Side-chain swaps in a minibinder against chorismate mutase

Target, chorismate mutase from [Eubacterium] infirmum: MIELKKCRDKIDGIDREILKLFEERMHVVRDVADIKKANGIGICDSVRERELIKDKKDMGEGELSEYVEALFEKIMELSKQYQSRCLEEKL

Starting binder, 83 residues: GEEKILSPEELKAAKAELRKALKQQLKASKLNMKYFKKYEKAKDKGEDAKAAKAAYEKYEKEVEDYTELEKKLMKAINATENN

The site combined helical surfaces with a loop. Binder helix 1 ran from the target's hydrophobic L87 and L91 to a charged stretch around R50, E69 and E73, while helix 2 lay against the target's G40 to C44 loop. All structures and outcomes here were computed, and none was measured in an experiment. Swaps always refer to the binder.

1. E70Q+K71H changed two helix 2 residues in the starting binder. E70 had rested on target G42 and hydrogen-bonded to the I43 backbone, while K71 grazed G40 and G42. Predicted binding improved, and this became the working design. Q70 kept the I43 bond and H71 added one to the target's G40 backbone. Glycine leaves its backbone accessible, so the new bond may have helped, though neither swap was tested alone.

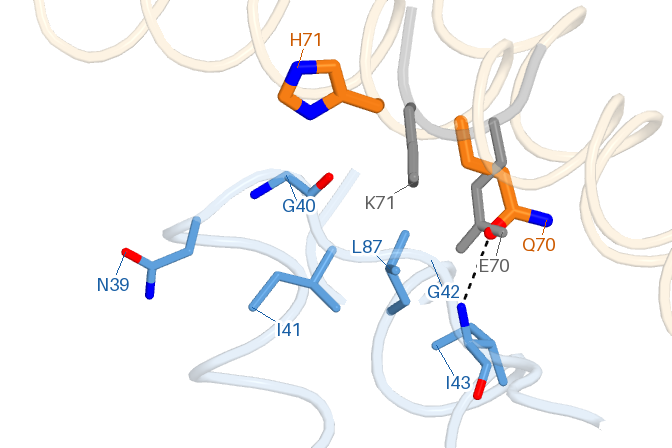
E70Q+K71H beside target G40, G42 and I43, with old side chains gray, new ones orange and target residues blue. Each close-up shows one of several predicted models, with close polar atoms joined by dashes; a bond that most other predictions lack is treated as absent in the text.

2. K37N replaced a helix 1 lysine that formed a salt bridge with target E73. The swap was predicted to be neutral and was not kept. N37 hydrogen-bonded to E73, and binder M33 reached target I53, perhaps making up for the lost charge pair.

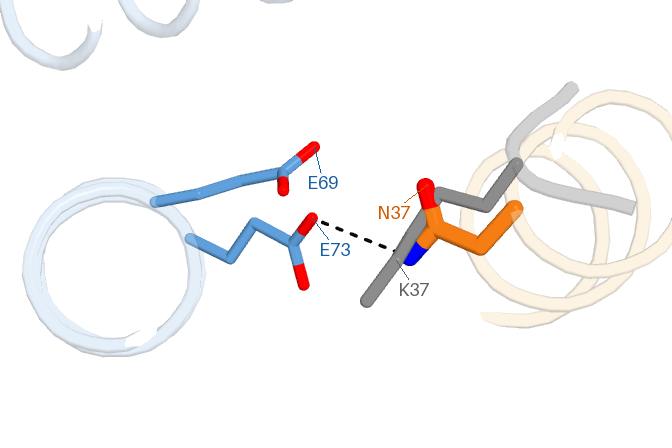
K37N near target E69 and E73.

3. L22Y+L26D exchanged helix 1 leucines that lay against target L87 and against K80 and Q81, respectively. Computed binding went down sharply. Y22 touched target I43, L87 and E88, but D26 only brushed Q81, and binder L18 lost L87. Either the bulky ring or the short, charged aspartate could have disturbed the packing.

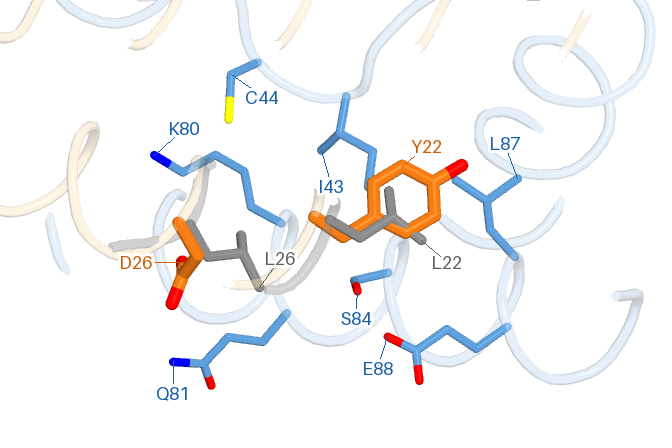
L22Y+L26D with target I43, K80, Q81, L87 and E88.

4. R19W replaced a helix 1 arginine resting on target E88 and L91. The modelled interaction got much weaker. The prediction gave no reliable placement, so contacts could not explain the loss.

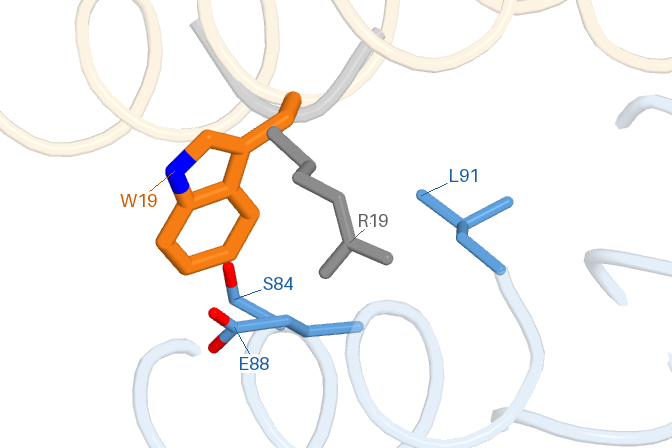
R19W near target S84, E88 and L91.

5. T67N altered a helix 2 threonine that only skimmed target G42 and C44. It came out ahead in the prediction and joined the working design. N67 hydrogen-bonded to the C44 backbone, and both it and binder Q70 settled against G42. The amide probably reached a backbone group that the shorter threonine could not.

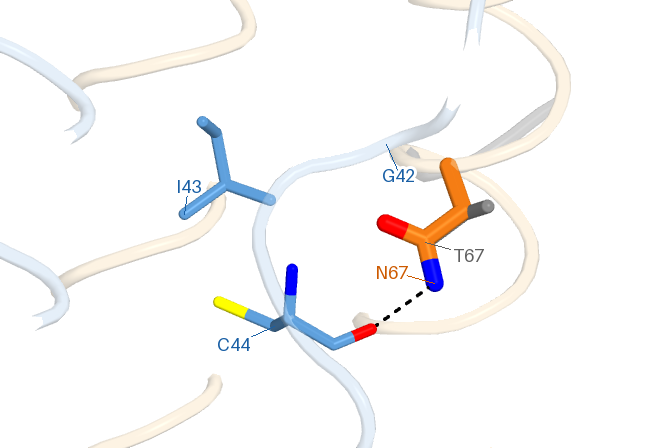
T67N beside target G42, I43 and C44.

6. L22M changed the helix 1 leucine touching target L87. Predicted binding was unchanged, and leucine stayed. M22 retained L87 and also reached target I43, suggesting that another flexible hydrophobic residue could do the same job.

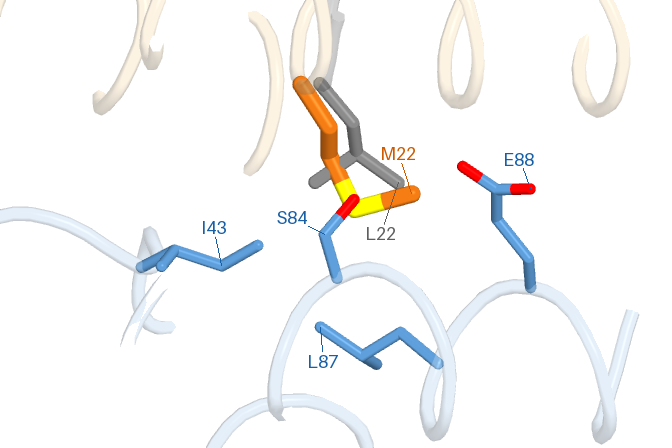
L22M with target I43 and L87.

7. I77G removed a helix 2 side chain in marginal contact with target L91. The swap was predicted to be strongly deleterious. G77 had no stable contact, binder M74 lost target K37, and binder N78 lost a bond to the target's A38 backbone. Glycine favors helices poorly and may have loosened the segment holding those neighbors.

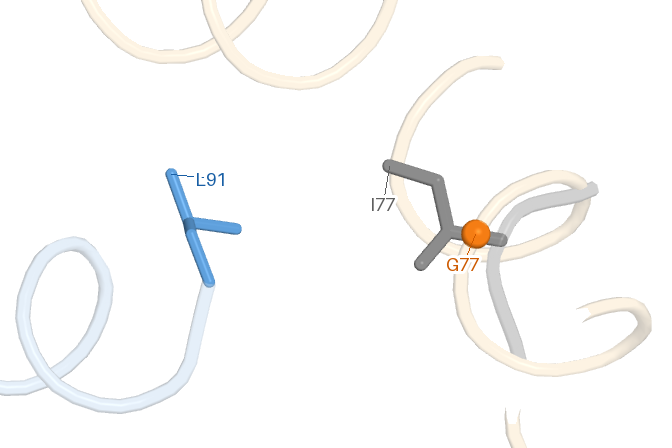
I77G near target L91.

8. N32D+H71L changed a residue on each helix: N32 had hydrogen-bonded to target S46, and H71 to the G40 backbone. Computed binding went down. D32 kept its bond and gained a salt bridge to target R50, while L71 touched G40 without bonding and binder M74 lost target I41. Losing the backbone bond was a plausible cause, but the swaps were not separated.

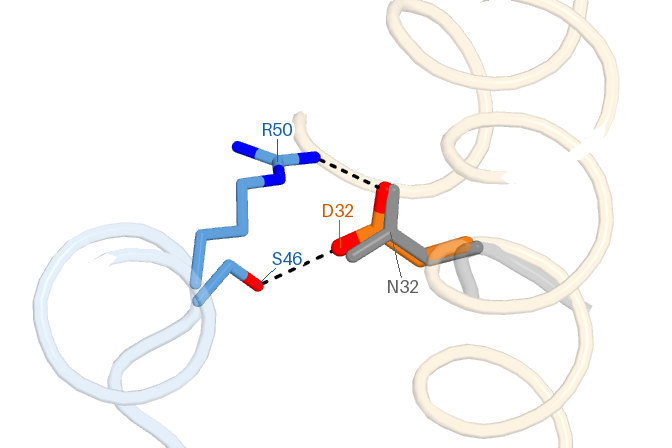
N32D with target S46 and R50.

9. E60A shortened the helix 2 glutamate paired with target R50. The prediction stayed about level, and the swap was left out. A60 made no lasting contact, so the salt bridge probably contributed little, as is common for charge pairs exposed to water.

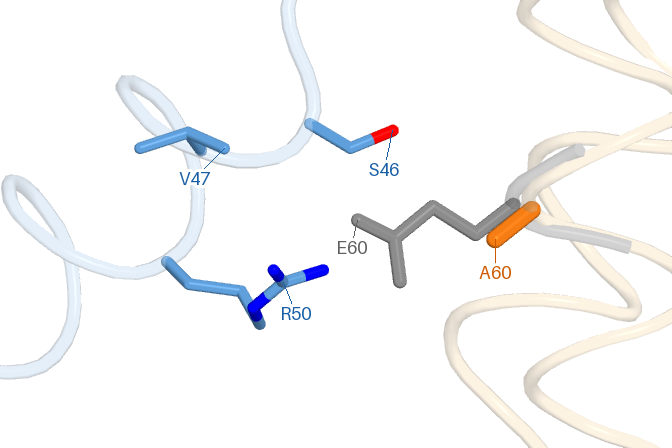
E60A near target S46, V47 and R50.

10. K37L put leucine in place of the binder lysine paired with target E73. The modelled interaction got stronger, and L37 entered the working design. It lay against target I53, E69 and E73, while binder M33 gained I53 and binder K30 packed against target E77. An unfavorable approach between binder E40 and target E69 also disappeared. Since K37N had shared the M33 and E40 changes without benefit, the likelier explanation was leucine's own fit against I53 and the glutamates' nonpolar stems.

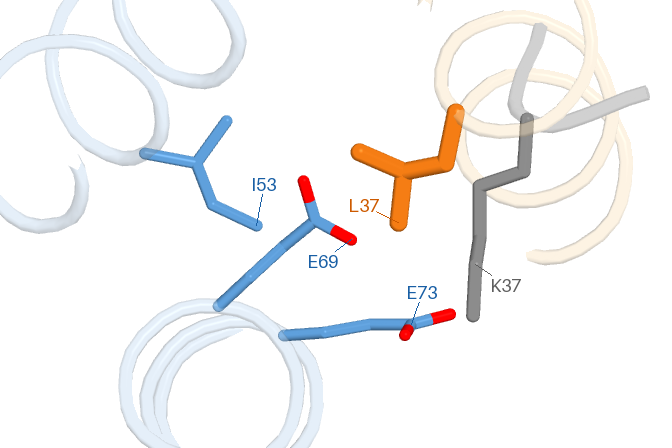
K37L with target I53, E69 and E73.

11. K15P+L37F altered two widely spaced helix 1 residues, K15 on target L91 and L37 on I53, E69 and E73. This design came out far behind in the prediction. Both new residues kept those partners, but binder L18 lost target L87 and binder M33 lost E49 and E73, despite new polar contacts elsewhere. Proline may have distorted the helix, or the larger ring may have displaced it.

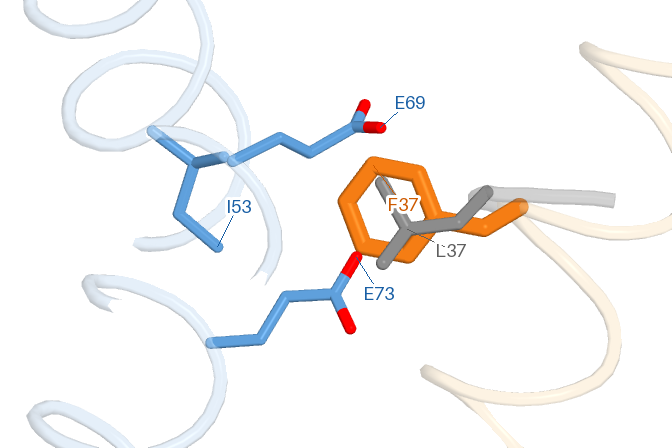
L37F with target I53, E69 and E73.

12. L37N+N67M replaced the leucine on the target's I53 patch and the asparagine bonded to its C44 backbone. Predicted binding was greatly reduced. N37 made only a hydrogen bond to target E73, and M67 touched G42 without the backbone bond. Each swap removed an interaction linked to an earlier gain, so both probably contributed.

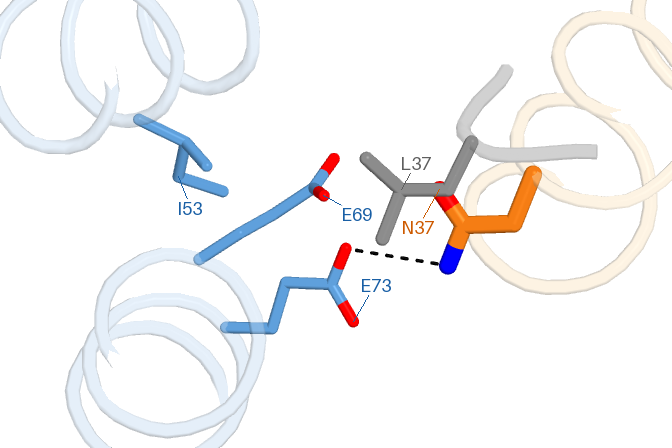
L37N with target I53, E69 and E73.

13. L26Y+K30N changed the middle of helix 1, where L26 contacted target K80 and Q81, and K30 formed a salt bridge with E77. Computed binding held steady, and the working design stood. Y26 kept the leucine's partners and hydrogen-bonded to E77, N30 bonded to K80, and binder L22 shifted from target L87 to E88. The gains and losses apparently balanced.

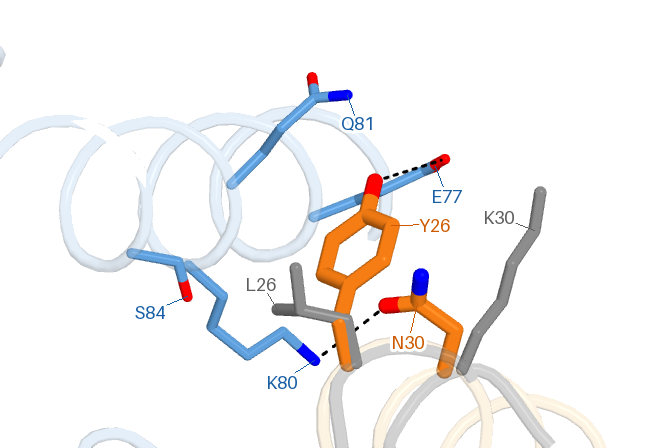
L26Y+K30N beside target E77, K80 and Q81.

14. L37W enlarged the binder residue lying on target I53, E69 and E73. The swap was predicted to be deleterious. W37 kept those partners and added a hydrogen bond to E73, so the contacts did not explain the drop. Tryptophan may simply have been too bulky to sit comfortably.

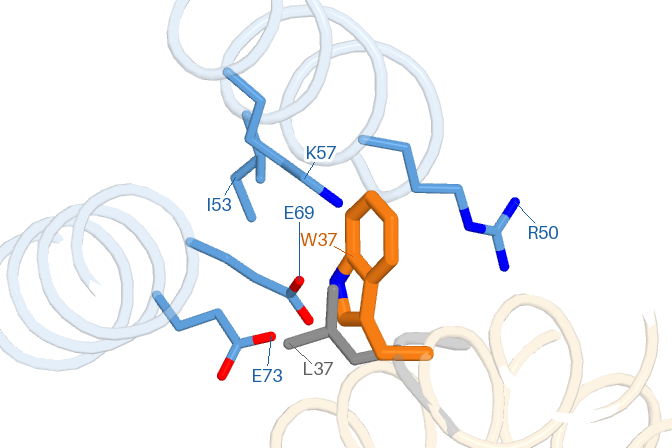
L37W among target R50, I53, K57, E69 and E73.

15. Y56K replaced a helix 2 tyrosine that just grazed target R50. Predicted binding was essentially unchanged, and tyrosine was retained. K56 found no consistent partner, as expected for a position at the edge of the interface.

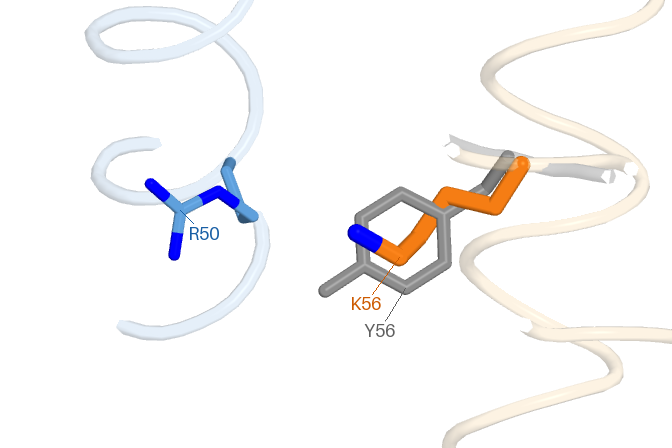
Y56K near target R50.

16. F36E exchanged the helix 1 ring lying against target R50 and K54 for an acid. The modelled interaction got weaker. E36 formed a salt bridge with R50 but did not touch K54, and binder L37 lost target I53 and E69. The ring probably served better by covering the long carbon chains of the basic residues and supporting nearby packing.

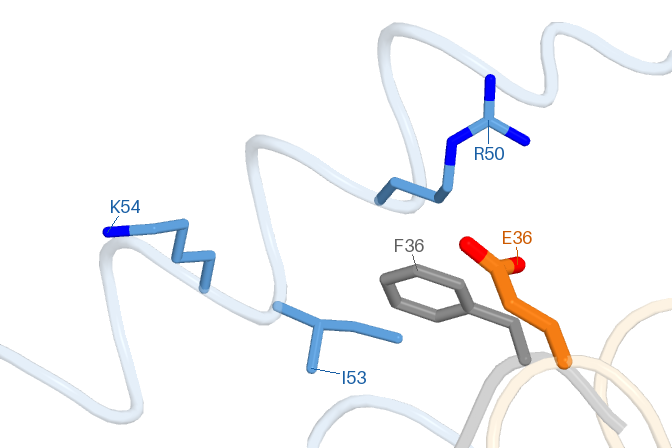
F36E with target R50, I53 and K54.

17. S29E lengthened a helix 1 serine that hydrogen-bonded to target K80. Computed binding fell. E29 gained a salt bridge to K80 and a bond to target S46, but sat close to target E49, while binder M33 lost E49 and binder L37 lost I53. Charge repulsion and extra bulk likely outweighed the new bonds.

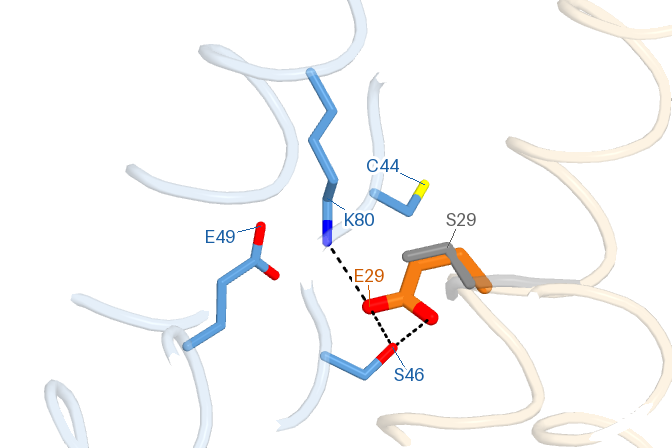
S29E among target C44, S46, E49 and K80.

18. N78V replaced the helix 2 asparagine that hydrogen-bonded to both the backbone and side chain of target K37. It came out behind in the prediction. V78 hardly reached that lysine, and binder M74 lost target I41. Valine's side chain cannot form hydrogen bonds, which probably freed this end of the helix from the target.

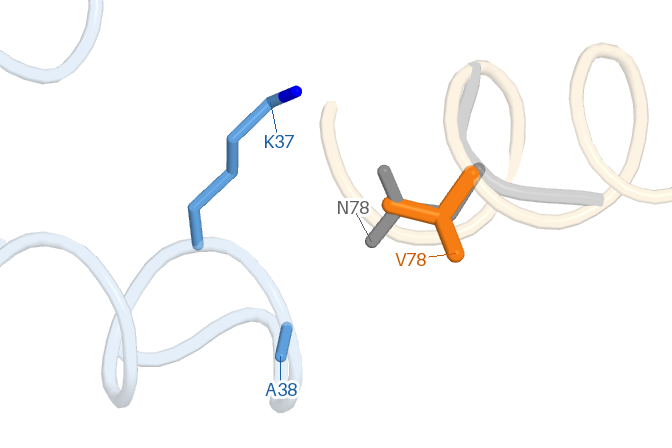
N78V beside target K37 and A38.

The best design overall was design 10, which carried K37L+T67N+E70Q+K71H. Its predicted binding was far better than that of the starting binder, and its interface was modelled with confidence.

Final sequence: GEEKILSPEELKAAKAELRKALKQQLKASKLNMKYFLKYEKAKDKGEDAKAAKAAYEKYEKEVEDYNELQHKLMKAINATENN

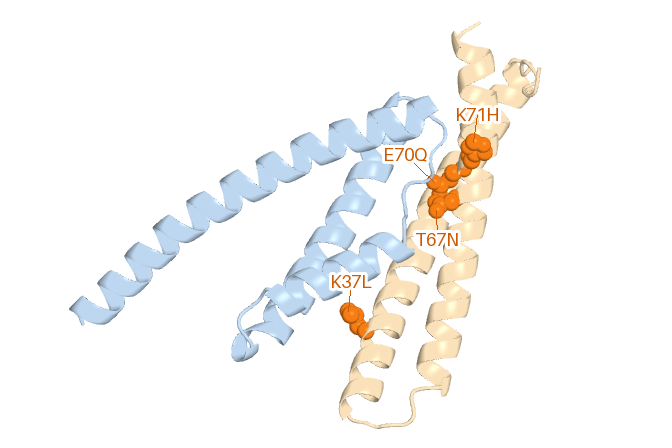
The final complex, with the target pale blue, the binder pale orange and the side chains of K37L+T67N+E70Q+K71H as orange spheres.

Against this target, the predictions favored polar helix 2 side chains able to bond to the backbone in and beside the loop: N67 to target C44, Q70 to I43, H71 to G40 and N78 to K37. Binder M74 packed among them, and I77 seemed to give support. On helix 1 they favored a medium-sized hydrophobic residue at 37 against target I53, flanked by binder M33 and F36, and a small polar residue at 29. Binder L18, R19 and leucine or methionine at 22 covered the target's L87 to L91 end, while positions 56 and 60 tolerated the swaps tried.

The predictions disfavored tryptophan at binder positions 19 or 37, glutamate at 29 or 36, glycine at 77 and valine at 78. Proline at 15 and aspartate at 26 were also suspect, though tested only alongside other swaps. Despite the target's many charges, added salt bridges did not make up for lost packing or backbone hydrogen bonds in these models.